The binder covers a patch on an MPN domain-containing protein from Bacillales where a helix, presenting histidine, leucine and tyrosine side chains, lies beside a loop that mixes acidic, hydroxyl-bearing and hydrophobic residues. It is a 91-residue minibinder, and it meets this surface with the face of a β-sheet.

Target sequence: MLHHCIVQLPYEACGLLSGKDWRATTLWTMDNVEKSPISFAMDTKQIEAVFGEMKKKGEELIGIYHSHPTAPPYPSHLDIAYAAYPDAAYIIVSLSGKSPEIGCFRIQNRQVTVWPWQTVIT

Starting binder sequence: GLENKVKEIVAALVDKLLPGEKGIKASSPQPGPNVTKYAFESKNKLMEVHAFREPDGSYELVVEVLNPPKRKVREYQVLLSPEGNVSMRER

Modelled complex:
């Protein structure tokens, strides 16, 4: 996850995490079709293909991650407006500071709640 | 609908948030049926406006501006009601 976020600079990186019982075991790096340092989007066909592969492995969507090259590790208003997975953990990797910082959240009905990331990523 | 009003608001945002910028490159990809993106890039700044059409005909415009020299991202919210009322707030 962190390596992917670093090599995609100056753009936002994004991807999916799958597993079982809220334990993420598979990382799916995704293309940011926005090619932007302040926004991201994933291709719908690529998402569908990855969901198909998750099902073949007997796994479910656990999280969606993206990076903030120049913003704190908290969902922007844009992230909230685009949020489409109310049951997934939203993982944000900030690269704006001296070292990477990670926040984990649930975004539901345009409301953000903090999610302990240690219970999702082990 | 209010599509022309949204375009007027986006033009006003360019004037307000990118004053004096030269060589602005503009693009407008369509990320989805209810979302239009407007992107404006100069040598010194990047501005993106993501216009979300709500079911009631209102719009939420999320505006992000990357400003040198510290490359801070500033974010604004513009609400356009179905009646045409506009409000703007920095987040």

In the starting design, binder His50, Phe52 and Val62 lie over the target helix, which carries His77, Leu78, Ala81 and Tyr82, while binder Glu75 hydrogen-bonds to its backbone. Binder Lys37, Leu46 and Glu48 face the target loop running from Glu34 to Ser39. All the structures and shifts in binding described here come from calculation, with no measurement behind them. Each variant is made from the incumbent, the best design so far, and compared with it.

The first variant has lysine in place of Glu64, and its predicted affinity is higher. The glutamate, on the fourth strand, touches only target Leu78. The lysine keeps that contact and also reaches target Ile38, lying against it and hydrogen-bonding to its backbone. A backbone carbonyl is a natural partner for an amine and a poor one for a carboxylate, which may explain the gain. Lys64 is carried forward.

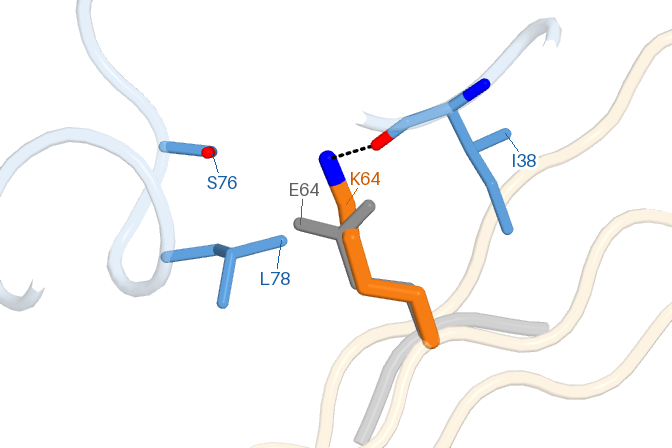
Lysine in place of Glu64, with the old side chain gray, the new one orange, and target Ile38, Ser76 and Leu78 blue. These views use one predicted model apiece and draw its polar contacts as dashes; the description keeps to bonds found in a majority of the models.

With glutamine in place of Lys64 and threonine in place of Lys72, the ranking is about the same. Gln64 stays against target Ile38 and Leu78 but loses the backbone hydrogen bond, and position 72 has no lasting contact either way. Binder Leu66 and Arg71 pick up contacts with target Thr70 and Pro69, respectively, which might offset the loss. The incumbent stands.

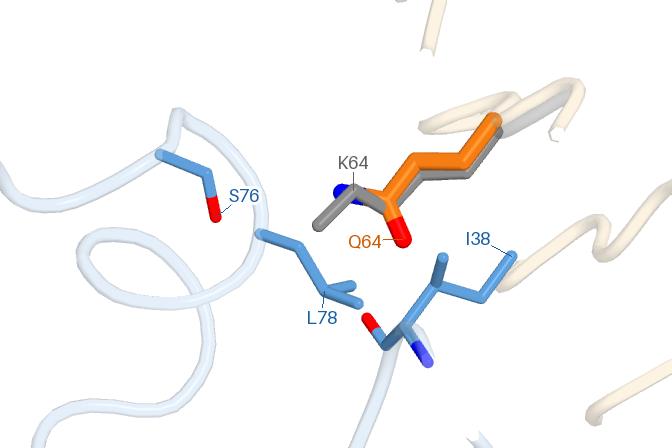
Glutamine in place of Lys64, near target Ile38, Ser76 and Leu78.

Arginine in place of Pro31 is favored by the calculation. The proline, on the first strand, does not engage the target, whereas the arginine lies along target Glu34 and forms a salt bridge with it. The benefit could come from reaching Glu34, from relieving a strand of an awkward proline, or from both. This variant becomes the incumbent.

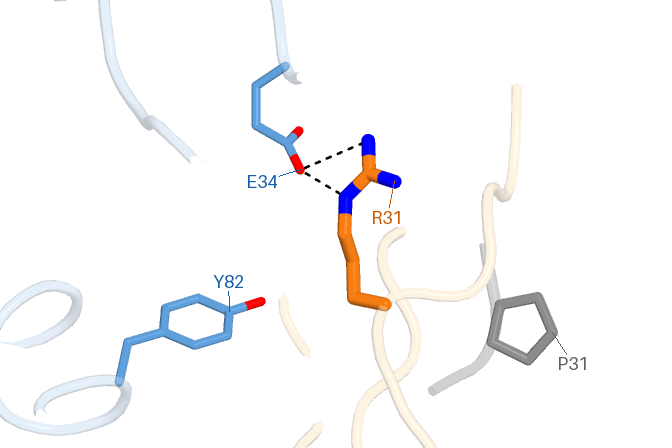
Arginine in place of Pro31, with the old binder overlaid on the new pose, beside target Glu34 and Tyr82.

A variant with lysine in place of Pro29 and leucine in place of Arg91 ranks higher. Neither old residue holds a steady contact in the incumbent. Lys29 removes another first-strand proline and pairs with the charge of target Glu34, while Leu91, at the binder's C-terminus, rests against target His77. Either could be responsible, and both are kept.

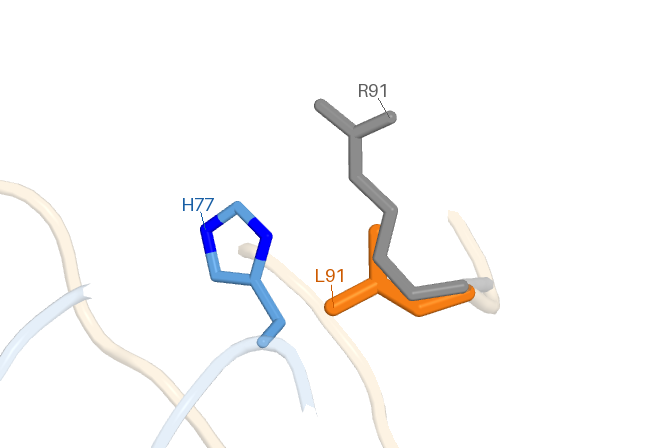
Leucine in place of Arg91, beside target His77.

Putting glutamine in place of Glu54 and valine in place of Glu75 lowers the predicted affinity. Glu54 only grazes target Arg110, but Glu75, on the fifth strand, lies against target His77 and hydrogen-bonds to the backbone of His77 and Leu78. Neither replacement stays in touch with the target. A carboxylate suits the free amide groups near the start of a helix, so Glu75 looks like the greater loss, though the pair does not isolate it. Both swaps are dropped.

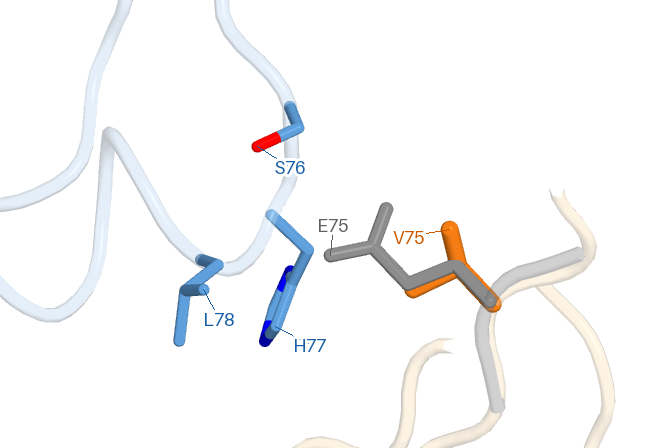
Valine in place of Glu75, with target Ser76, His77 and Leu78.

Methionine in place of Arg31, together with tyrosine in place of Pro68, gives a higher predicted affinity. Met31 still lies against target Glu34 without the salt bridge, so a charge at this position appears dispensable, perhaps because binder Lys29 and Lys37 already supply it. Tyr68, in a loop, just brushes target Pro37, which the proline did not reach. These contacts do not really explain the gain. Both swaps pass into the incumbent.

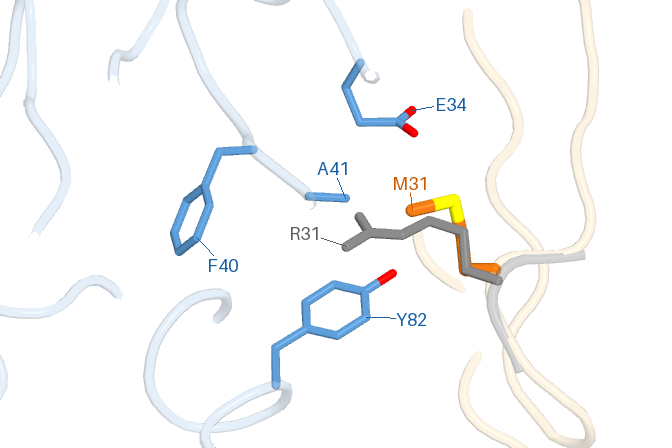
Methionine in place of Arg31, among target Glu34, Phe40, Ala41 and Tyr82.

With valine in place of both His50 and Phe52, the design ranks far lower. The original rings, on the third strand, cover target Leu78 and Tyr82, with His50 hydrogen-bonding to the tyrosine and Phe52 also reaching target Ala81. Val50 retains only Leu78, and Val52 scarcely reaches Tyr82. Binder Val35 also comes away from Tyr82, and binder Glu60 loses its salt bridge to target Arg110. Valine is comfortable in a strand but seems too short to span the gap to this helix. The incumbent keeps its rings.

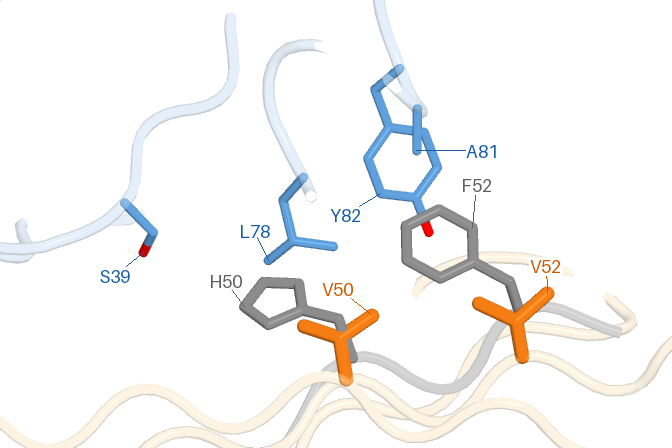
Valines in place of His50 and Phe52, with target Ser39, Leu78, Ala81 and Tyr82.

The combination of histidine in place of Lys64 and leucine in place of Glu75 is strongly disfavored by the calculation. In the incumbent these positions hydrogen-bond to the target backbone, Lys64 at Ile38 and Glu75 at His77 and Leu78. The variant cannot be placed reliably on the target, so there are no new contacts to interpret. Disturbing the attachments to loop and helix at once is a plausible cause, and neither swap is retained.

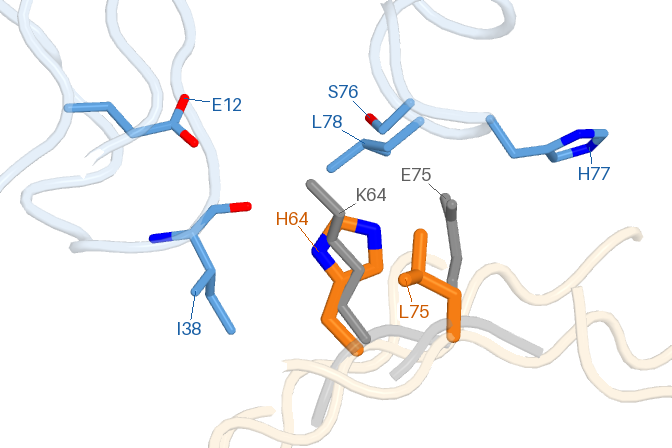
Histidine in place of Lys64 and leucine in place of Glu75, with target Glu12, Ile38, Ser76, His77 and Leu78.

Glycine in place of Glu54 leaves the predicted affinity essentially unchanged. Removing the side chain costs only a glancing contact with target Arg110. That suggests Glu54 contributes little, and strengthens the suspicion that Val75 was the problem when it came with Gln54. The incumbent stays as it is.

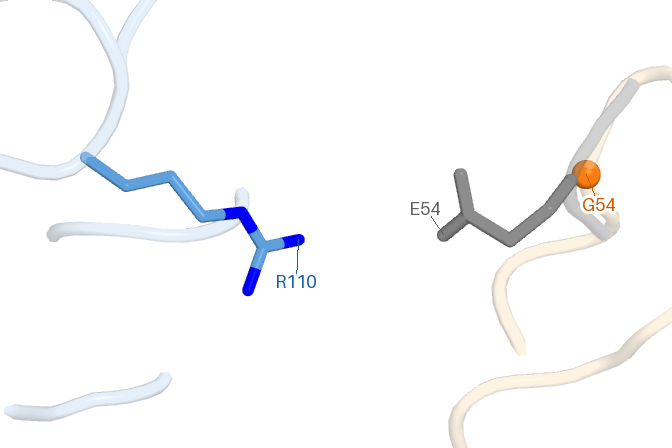
Glycine in place of Glu54, near target Arg110.

A variant carrying histidine in place of Lys29 ranks about level with the incumbent. The salt bridge to target Glu34 becomes a hydrogen bond to the same residue, so a polar partner here seems to serve about as well as a fully charged one. Lys29 remains.

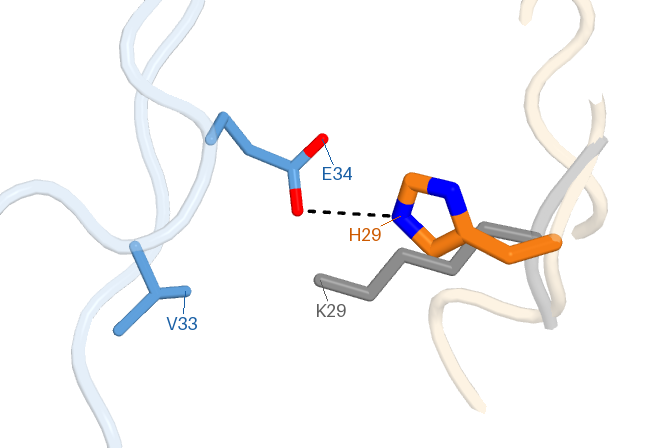
Histidine in place of Lys29, beside target Val33 and Glu34.

For lysine in place of Ala11 plus glutamine in place of Lys64, predicted affinity is lower. Position 11, in the binder's helix, has no steady contact before or after. Gln64 keeps target Leu78 but this time loses Ile38 entirely, and binder Leu66 and Glu75 slip away from target Thr70 and Ser76, respectively. Since Gln64 was tolerated alongside Thr72, the drop could reflect these extra losses or an indirect effect of Lys11. The variant is set aside.

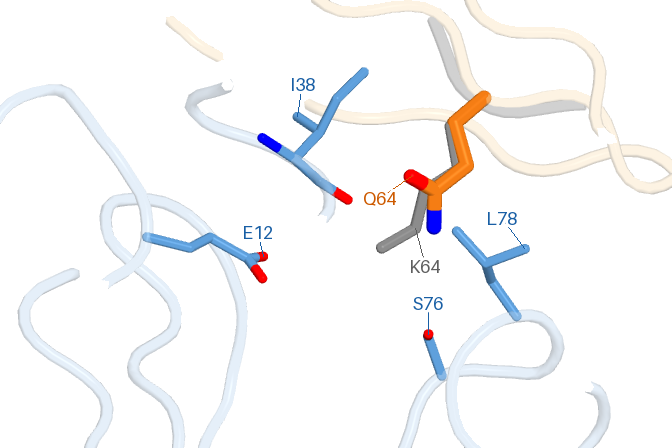
Glutamine in place of Lys64, with target Glu12, Ile38, Ser76 and Leu78.

Lysine in place of Leu91 makes no appreciable difference to the ranking. The lysine leans on target His77 as the leucine does, presumably through its aliphatic stem, and binder Gln77 regains a hydrogen bond to that histidine. The chain end appears permissive, and the incumbent retains Leu91.

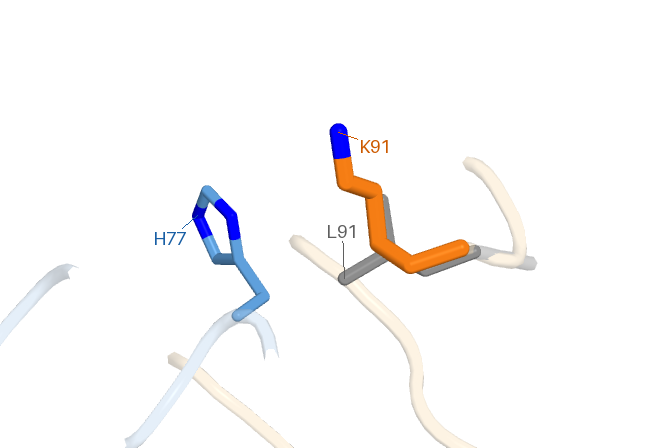
Lysine in place of Leu91, beside target His77.

Isoleucine in place of Phe52, paired with valine in place of Glu75, gives a much lower predicted affinity. Ile52 touches target Tyr82 but no longer Leu78 or Ala81, and Val75 gives up the glutamate's hold on the helix backbone. Binder His50 also trades target Tyr82 for a hydrogen bond to target Glu34, which loses its salt bridge with binder Lys29. Hydrophobic character alone seems unable to stand in for the ring and the carboxylate. Neither swap goes forward.

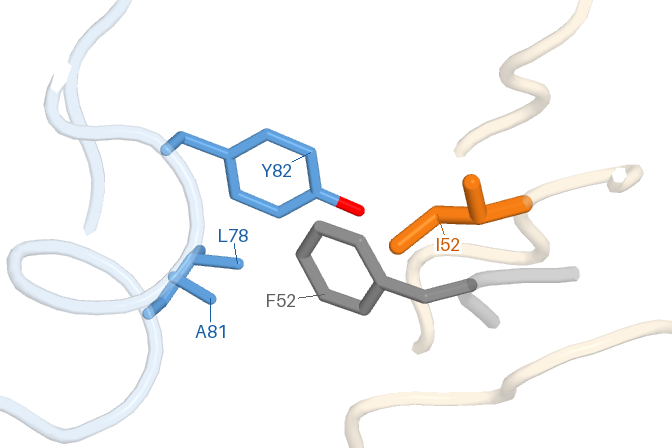
Isoleucine in place of Phe52, facing target Leu78, Ala81 and Tyr82.

Valine in place of both Glu75 and Leu91 is disfavored by the calculation. Val91 preserves the contact with target His77, whereas Val75 only skims that residue and cannot hydrogen-bond to the backbone. Again binder His50 turns its hydrogen bond from target Tyr82 to Glu34, and the Lys29 salt bridge goes. Every variant with Val75 has ranked lower, which points to the missing carboxylate, although each includes a second swap. The incumbent holds.

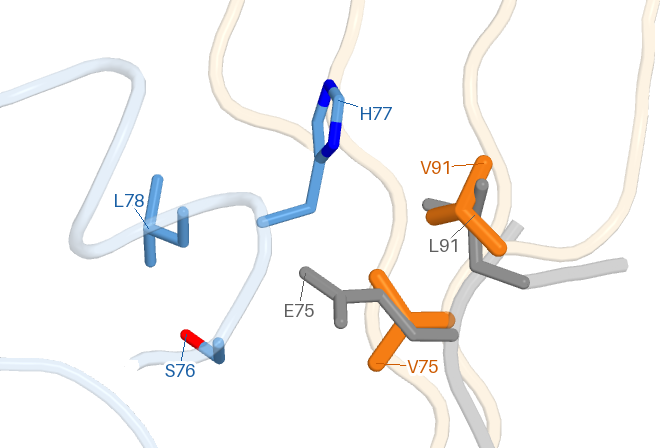
Valines in place of Glu75 and Leu91, with target Ser76, His77 and Leu78.

With lysine in place of Leu46 and isoleucine in place of Val73, predicted affinity is much the same. Lys46 covers target Pro37 and Ile38 as the leucine does. Ile73 keeps the valine's contact with Ile38 and extends to target Thr70, but binder Leu66 loses Thr70, so the packing may simply be redistributed. The swaps are not adopted.

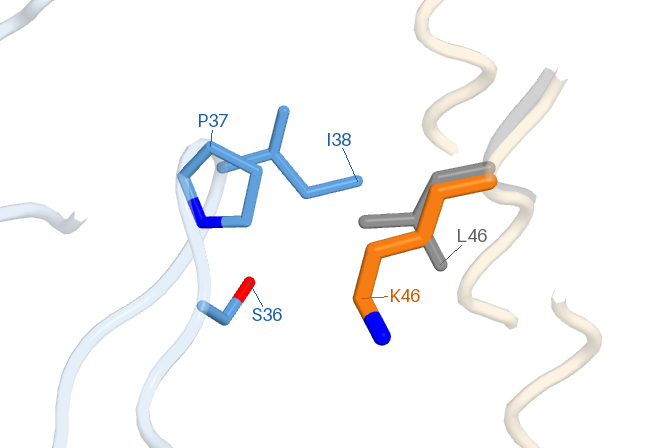
Lysine in place of Leu46, over target Ser36, Pro37 and Ile38.

Histidine in place of Glu48 ranks far lower. The glutamate, on the third strand, lies against target Ile38 and hydrogen-bonds to target Ser36 and Ser39. The histidine keeps Ile38 and Ser39 but loses Ser36. The visible change is modest for so large a penalty, yet this swap comes alone, so the effect belongs to it. A forked carboxylate can probably bridge the serines in a way that an imidazole cannot. Glu48 stays.

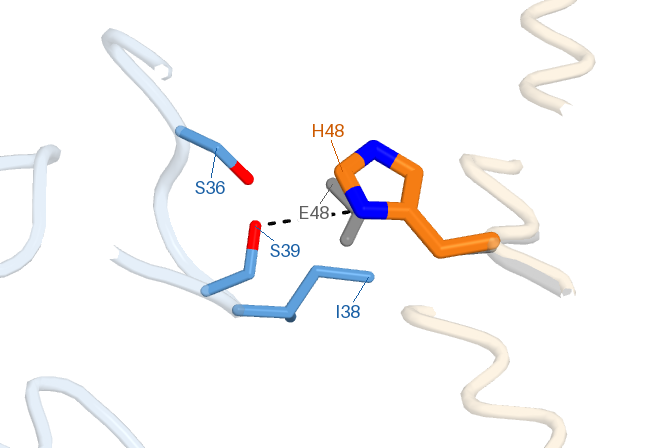
Histidine in place of Glu48, with target Ser36, Ile38 and Ser39.

A variant with valine in place of Phe52 and isoleucine in place of Tyr68 is heavily disfavored by the calculation. Val52 loses target Leu78 and Ala81 and is left with a marginal touch on Tyr82, while Ile68 forfeits only the tyrosine's faint contact with target Pro37. New contacts from binder Lys37 and Arg71 evidently do not compensate. The missing phenyl ring is the likelier cause, since every variant lacking it falls steeply. The incumbent is unchanged.

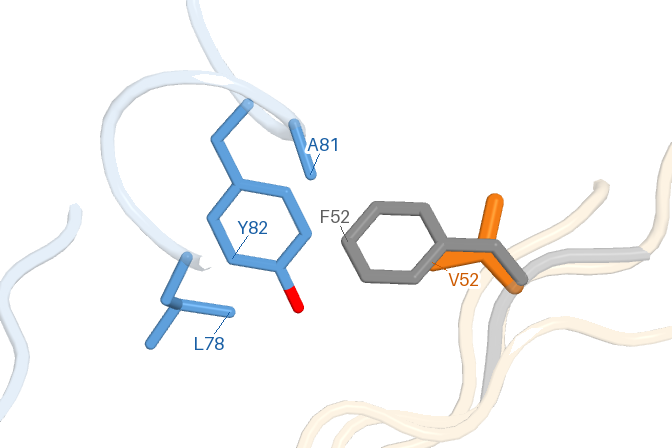
Valine in place of Phe52, facing target Leu78, Ala81 and Tyr82.

The best design overall is therefore the incumbent carrying Lys29, Met31, Lys64, Tyr68 and Leu91. It ranks far higher than the start, and its interface is predicted with confidence.

Final binder sequence: GLENKVKEIVAALVDKLLPGEKGIKASSKQMGPNVTKYAFESKNKLMEVHAFREPDGSYELVVKVLNYPKRKVREYQVLLSPEGNVSMREL

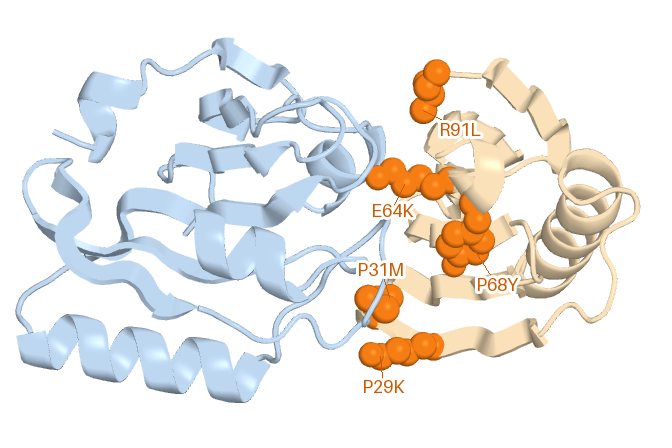
The whole final complex, with the target pale blue, the binder pale orange, and the side chains that differ from the start as orange spheres.

Against this target, the predictions favor a sheet that engages the helix and the loop together. Over the helix they favor rings at binder positions 50 and 52, here histidine and phenylalanine, to cover target Leu78, Ala81 and Tyr82, and a glutamate at binder position 75 to accept hydrogen bonds from the helix backbone. Over the loop they favor a glutamate at binder position 48 for target Ser36 and Ser39, and a lysine at binder position 64 to reach target Ile38. Near target Glu34, the preferred designs have a polar or basic side chain at binder position 29 and a long one, not necessarily charged, at 31. Binder positions 46, 54, 73 and 91 appear to allow some latitude. The features to avoid, mostly inferred from paired swaps, are prolines in the binder's first strand, an acid at 64, histidine at 48, and aliphatic replacements for the rings at 50 and 52 or the carboxylate at 75.